# Shaping a minibinder for a 16S rRNA methyltransferase

The target is 16S rRNA (cytosine(1402)-N(4))-methyltransferase from Chlamydiia, possibly just one domain of it.

Target sequence: MKHIPVMLSESLEIFKGQNLKTFFDGTLGAAGFAKALLEDHPEIETYVGCDRDEKALALARENLKGFEGKVTFVHANFSDLKEELKMRGIEKIDGFFLTWEYHRCS

Starting binder: MKKYTFEFIFIGVINVKNEKELDDLLKFLEKLMKKAVKNKKKSEFAEYPLNGKTIRIFILKIQ

Folding the sequences together gives this model.
């Protein structure tokens, strides 16, 4: 997955210098981005990782060993964002990451 | 039919109070995606006011 390393670097650069205490990742995947961000931002206290794919969440749990005290794994889609945050008592998000597919019909 | 994948990065407080605010945000994101499809750069930047605060939005085009 070659674009993940390239997009990873650009994404991390955007967050440099930001104070990220509470973070939401709406498309966690195998957590390559999440791992890198957690390593770069030890100030992160709560990382909510969301994915519709249970197989992806299983890989993410393995990839994020060492960060379990900070990470909440959610099997849900982005459309449930408001309710998921409310259920978990999260009132503020300092950063948010989401991958979205856009279909263009001719 | 073309399919494009984008990564949205939001910095700031996101708290929509009602369906209208959510719909307005989603319309803004769609406009930003259309701009990114036309743009040769990998990223677009925008600021979006929401509930008296400003969300900074970055969009990265995945290829």
């Amino acid at each position: 997955m070659k674009h993940i390393p390239v997009m990873l670097s650009e994404s991390l650069e955007i967050f440099k210098g930001q104070n990220l205490k509470t973070f939401f990742d709406g498309t966690l995947g195998a957590a390559g981005f999440a791992k890198a961000l957690l390593e770069d931002h030890p100030e992160i206290e709560t990382y909510v990782g969301c994915d519709r794919d249970e197989k992806a969440l299983a890989l993410a749990r393995e990839n994020l060993k060492g960060f379990e005290g900070k990470v909440t794994f959610v099997h849900a889609n982005f459309s449930d964002l408001k309710e998921e945050l409310k259920m978990r008592g999260i009132e503020k998000i300092d950063g948010f990451f989401l991958t979205w597919e856009y279909h263009r019909c001719s | 039919m073309k399919k494009y994948t984008f990564e949205f990065i939001f910095i700031g407080v996101i708290n929509v109070k009602n369906e209208k605010e959510l719909d307005d945000l989603l319309k803004f994101l769609e406009k930003l995606m259309k701009k990114a499809v036309k743009n040769k750069k990998k990223s677009e930047f925008a600021e979006y006011p929401l509930n008296g605060k400003t969300i900074r939005i970055f969009i990265l085009k995945i290829q």

Every structure here, and every gain, loss or neutral effect, is a computed estimate rather than a measurement.

## The binder's sheet and helix

The first step, F10Y, makes the modelled interaction weaker. The swap adds a hydroxyl to a ring in the binder's first strand. Neither version docks reliably, so no contact explains the drop, and the starting design remains the parent.

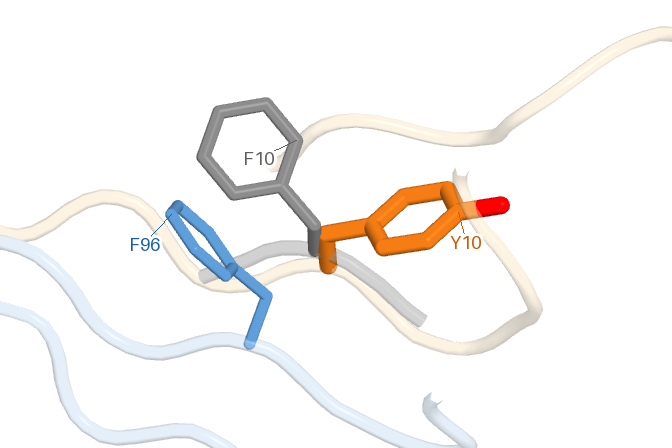
F10Y near target Phe96, with the old side chain in gray, the new one in orange and target residues in blue. Here and below, any dashes link polar atoms that lie close in one sampled model; a bond that most other predictions lack is treated as absent in the text.

With K34Q, the modelled interaction stays about level. This removes a positive charge from the binder's helix, but the placement is uncertain both before and after, and the swap is set aside.

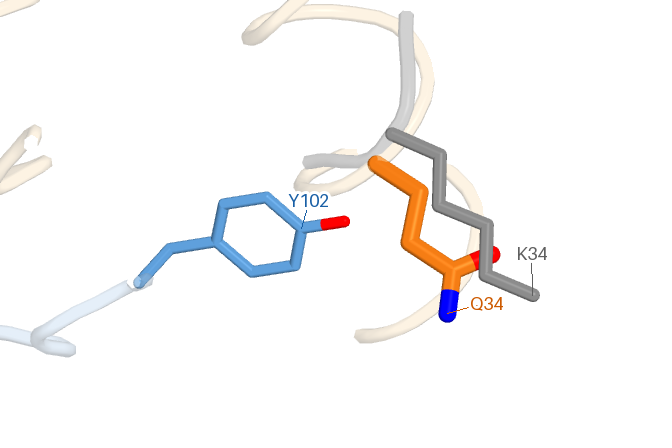
K34Q near target Tyr102, with the old binder laid onto the new pose.

L60Y+I62T also makes little difference to the prediction. Two hydrophobic side chains in the binder's third strand give way to hydroxyl-bearing ones, still without a dependable pose. The parent is unchanged.

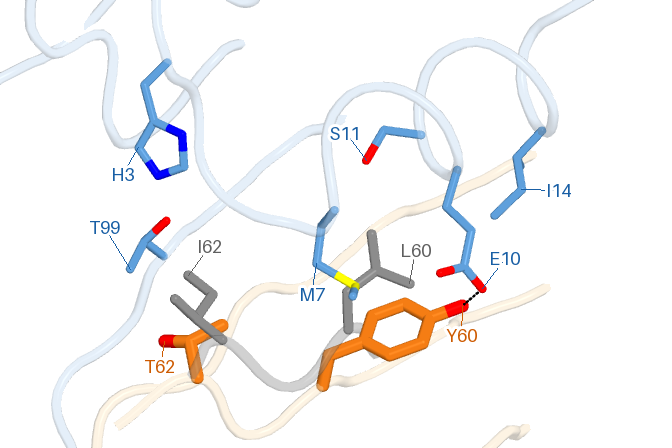
L60Y+I62T, with target His3, Met7, Glu10, Ser11, Ile14 and Thr99.

F8I strengthens the modelled interaction and becomes the parent. Where the Phe8 design had no settled position, Ile8 in the first strand forms a backbone hydrogen bond with target Leu98 and rests against target Leu98 and Trp100. Isoleucine branches close to the backbone and favors strands, and it plausibly fits beside these bulky neighbors better than a ring does.

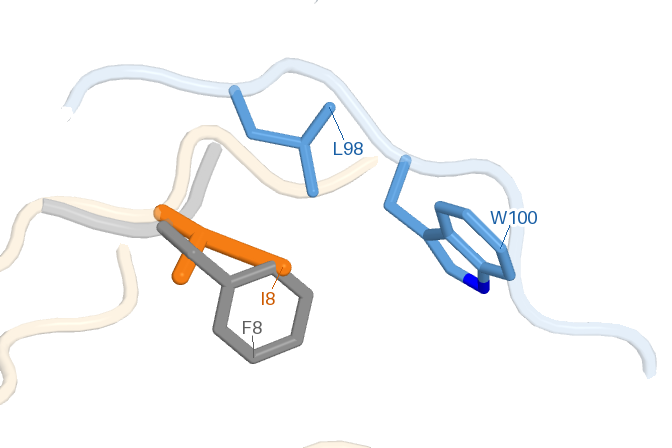
F8I beside target Leu98 and Trp100.

L26A leaves the modelled interaction much as it was. In the binder's helix, Leu26 touches target Phe78, while the shorter alanine has no lasting contact. Binder Ile14 meanwhile picks up target Phe96, which may offset the loss. The parent keeps its leucine.

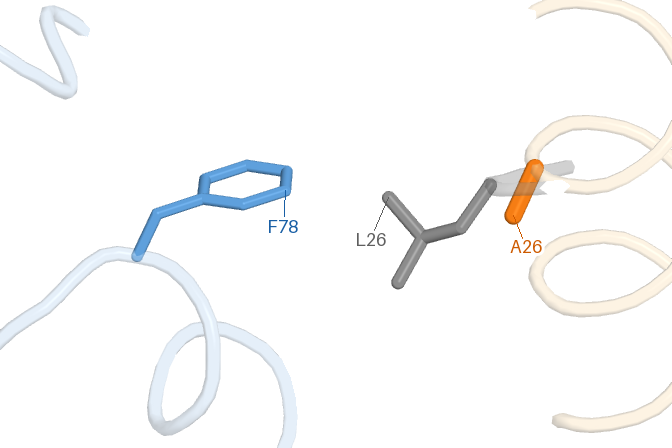
L26A near target Phe78.

## The loop beyond the first strand

The modelled interaction weakens with G12R, which is discarded. Binder Gly12 begins the loop and hydrogen-bonds, backbone to backbone, with target Asp94. Arginine might seem a natural partner for an aspartate, yet the design no longer docks convincingly. The spot may need glycine's small size or unusual backbone freedom.

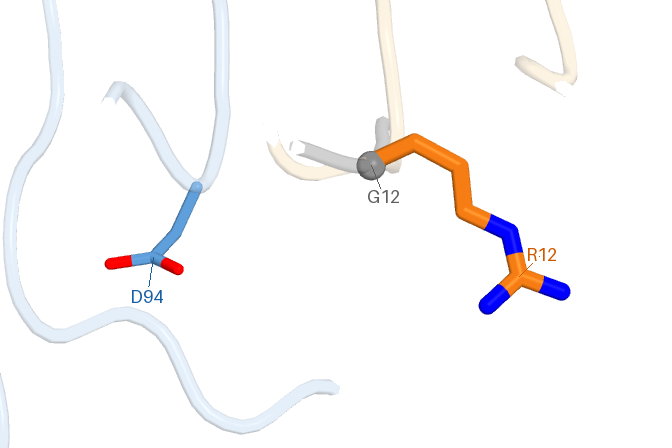
G12R next to target Asp94.

N15D yields a stronger modelled interaction and is carried forward. Both asparagine and aspartate only graze target Glu91 and Lys92 from the binder's loop. The new contact is elsewhere, a salt bridge from binder Asp23 to target Lys82, so the benefit may be indirect, perhaps through a shift in how the loop positions the helix.

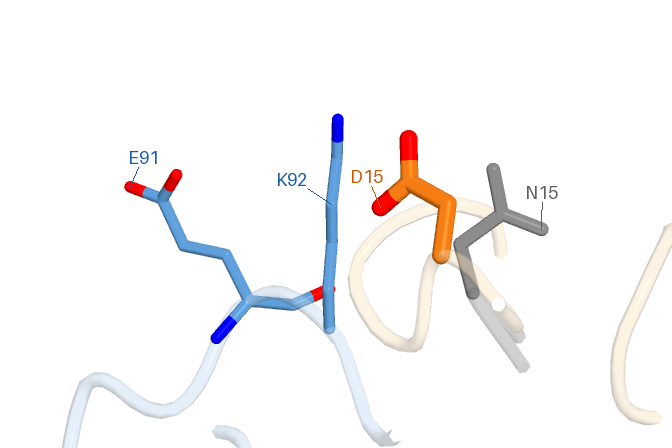
N15D near target Glu91 and Lys92.

## Around the target's Phe96 and first helix

F10K+V37M makes the modelled interaction much weaker. In the parent, binder Phe10 shares a backbone hydrogen bond with target Phe96 and leans on that residue, while Val37 in the binder's helix meets target Tyr102. After the swaps, no reliable pose remains. A charge beside the Phe96 ring could be costly, but the two effects cannot be separated, and neither swap is kept.

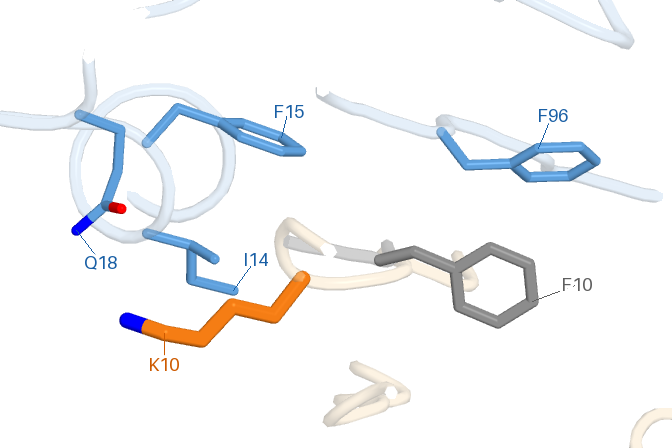
F10K, with target Ile14, Phe15, Gln18 and Phe96.

After E30R+L60R, the modelled interaction is essentially unchanged. Binder position 30 lies against target Trp100 with either charge. Arg60 retains leucine's contact with target Met7 and trades target Ile14 for a salt bridge to target Glu10, while binder Glu7 loses its packing against Met7. Gains and losses may cancel, and the parent stands.

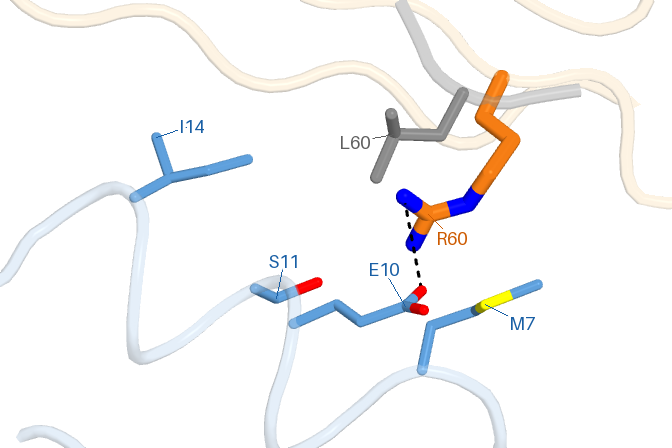
L60R, with target Met7, Glu10, Ser11 and Ile14.

F58L+L60V weakens the modelled interaction and is dropped. Both third-strand side chains shrink. Leu58 still reaches target Ile14, as Phe58 did, but Val60 holds only target Met7 and lets go of Ile14. Binder Glu7 loses packing on target Met7 and a hydrogen bond to target Ser11, and the binder's helix exchanges a contact with target Leu81 for one with Phe78. Thinner coverage of this hydrophobic patch is a possible cause.

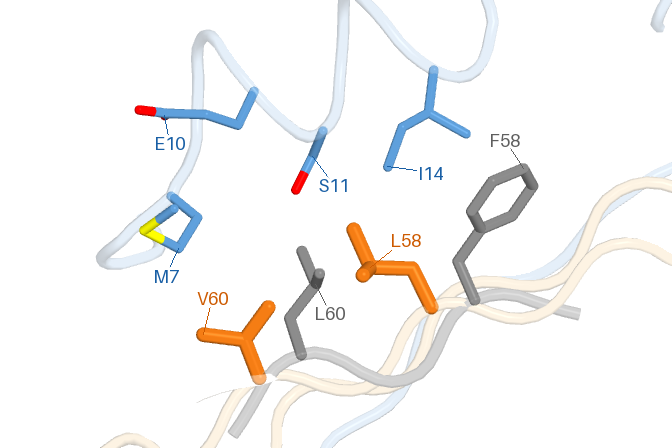
F58L+L60V, with target Met7, Glu10, Ser11 and Ile14.

With F10G+I14L, the modelled interaction becomes much stronger, and the pair passes into the parent. Binder Gly10 preserves the backbone hydrogen bond to target Phe96 despite losing the ring that touched it, and Leu25 from the binder's helix now meets Phe96 instead. Binder Leu14, like the isoleucine before it, both hydrogen-bonds through its backbone and packs with target Ile93. Binder Glu7 loses its bond to target Ser11.

Removing the ring may let the helix settle against Phe96, which would fit the weaker predictions for designs with tyrosine or lysine at position 10. Still, neither swap is tested alone.

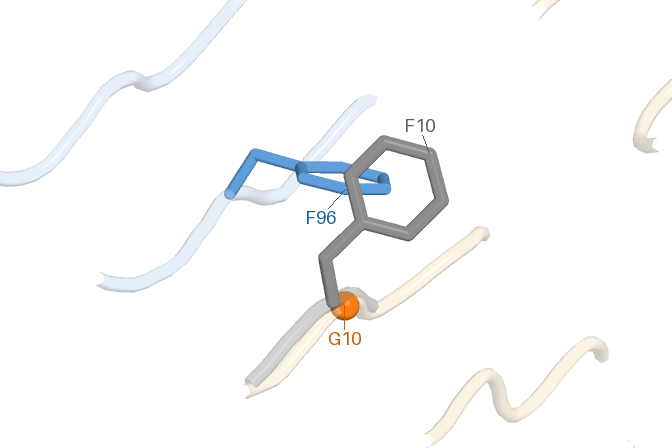
F10G beside target Phe96.

## The ends of the strand pairing and the helix face

K2M+L14G gives a weaker modelled interaction, so the parent stays. Binder Met2 keeps lysine's backbone hydrogen bond to target Arg104 and adds packing there. Gly14, however, loses leucine's hydrogen bond and packing with target Ile93, and binder Val16 lets go of target Glu91 and Leu85. Binder Val13 moves from target Lys92 to Phe96, and binder Lys53 comes close to the like-charged Lys92. A new hydrogen bond from binder Arg56 to target Gln18 does not make up the difference. A loosened loop seems the likeliest explanation.

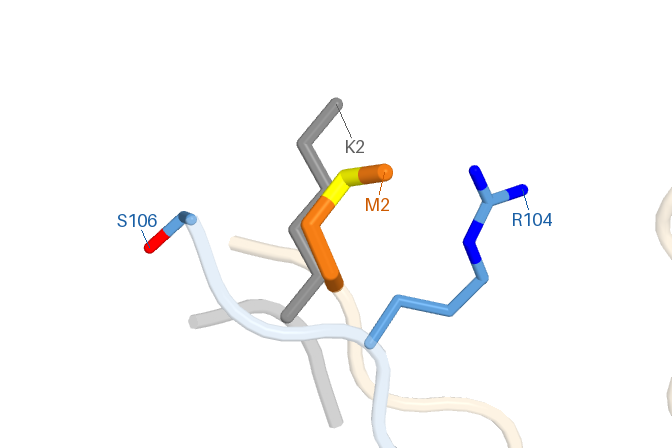
K2M, with target Arg104 and Ser106.

I11V+L22V+K38E strengthens the modelled interaction, and all three swaps are kept. In the binder's first strand, Val11 retains target Phe15 and Gln18 but gives up target Ile14. In its helix, Val22 retains target Lys82 but gives up Leu81, and position 38 has no persistent contact with either charge. Binder Leu60 gains target Val6. Smaller side chains might ease the fit, but the contacts offer no clear explanation or single swap to credit.

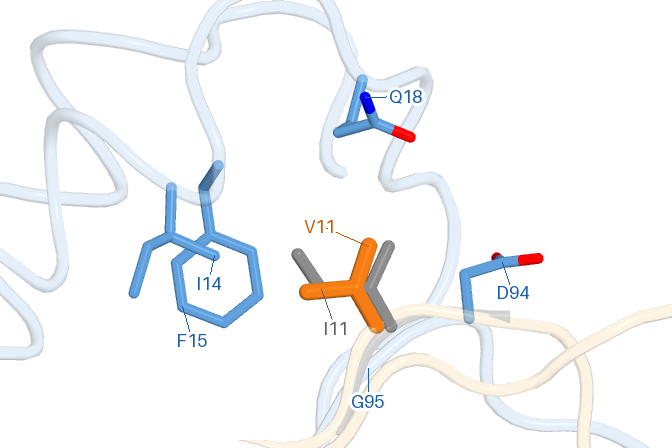
I11V, with target Ile14, Phe15, Gln18, Asp94 and Gly95.

The modelled interaction holds steady with K17E+E30Q. Binder Glu17 touches target Glu91 as lysine did, but now brings two negative charges together. Glu30 only brushed target Tyr102, whereas Gln30 lies on target Trp100 and hydrogen-bonds to the backbone of target Glu101. Binder Met33 also gains Glu101, while binder Phe6 loses Tyr102. These changes may balance out, and the pair is not adopted.

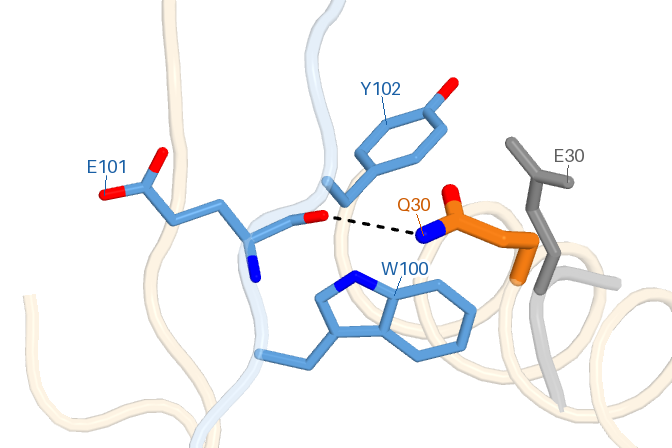
E30Q, with target Trp100, Glu101 and Tyr102.

I62V has no appreciable effect on the modelled interaction. Both side chains touch target Val6 from the binder's third strand, suggesting that isoleucine's extra carbon adds little. The parent keeps Ile62.

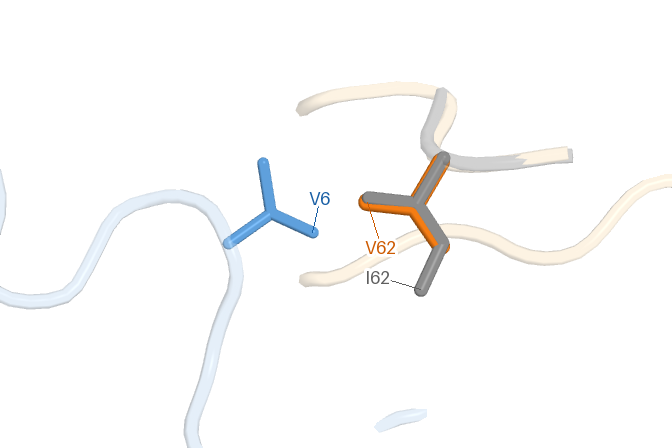
I62V beside target Val6.

K2E+V37W makes the modelled interaction weaker and is left behind. Binder Glu2 maintains the backbone hydrogen bond with target Arg104 but forms no salt bridge to it. Val37 touched both target Tyr102 and Arg104, while Trp37 keeps only Arg104, and binder Ile9 gains target Phe97. Tryptophan may be too bulky here, though the charge reversal could also contribute.

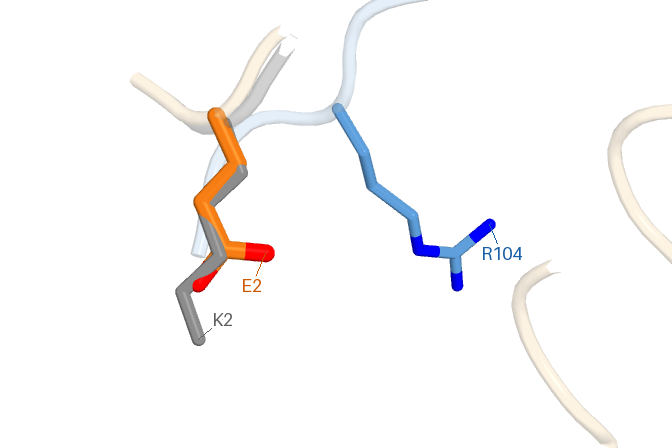
K2E beside target Arg104.

## The assembled interface

The best design carries F8I+F10G+I11V+I14L+N15D+L22V+K38E. Its modelled interaction is much stronger than that of the starting binder, and its interface is predicted with confidence.

Best binder: MKKYTFEIIGVGVLDVKNEKEVDDLLKFLEKLMKKAVENKKKSEFAEYPLNGKTIRIFILKIQ

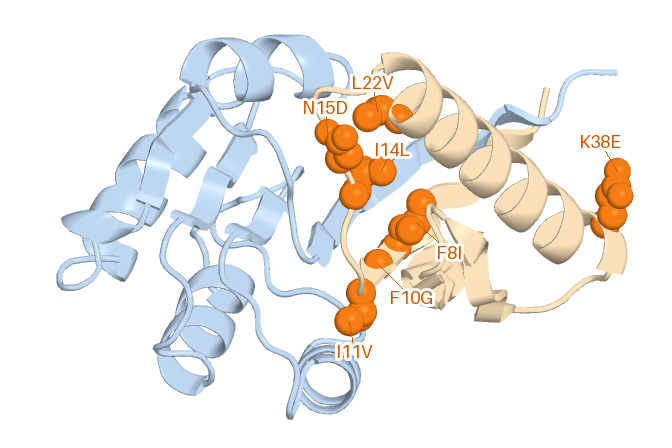
The whole final complex, with the target in pale blue, the binder in pale orange and the side chains that differ from the start as orange spheres.

## What this target wants

The predictions favor a binder that lays a strand alongside the target's own. Binder Lys2, Tyr4, Phe6, Ile8 and Gly10 make backbone hydrogen bonds with target Arg104, Tyr102, Trp100, Leu98 and Phe96, respectively. The loop continues the pairing through Gly12, Leu14 and Val16 to target Asp94, Ile93 and Glu91.

Along this stretch, the clearest preferences are isoleucine over phenylalanine at binder position 8, glycine over arginine at 12, and aspartate over asparagine at 15. Glycine at 10 and leucine at 14 are favored as a pair.

Hydrophobic side chains cover both flanks. On one, the binder's Leu25, Leu26, Leu29, Met33 and Val37 lie over target Phe96, Trp100 and Tyr102, with a salt bridge from binder Asp23 to target Lys82 nearby. On the other, binder Ile9, Val11, Phe58, Leu60 and Ile62 cover the target's surface from Val6 to Gln18. Binder positions 26, 30 and 62 tolerate some variation.

The models argue against shrinking binder positions 58 and 60 together. Lysine at 10, glycine at 14 and larger residues at 37 also look risky, though each appears only alongside another swap. Extra contacts alone are a poor guide: a new salt bridge or hydrogen bond can leave the predicted interaction unchanged, while the largest gain comes in a step that removes an aromatic ring.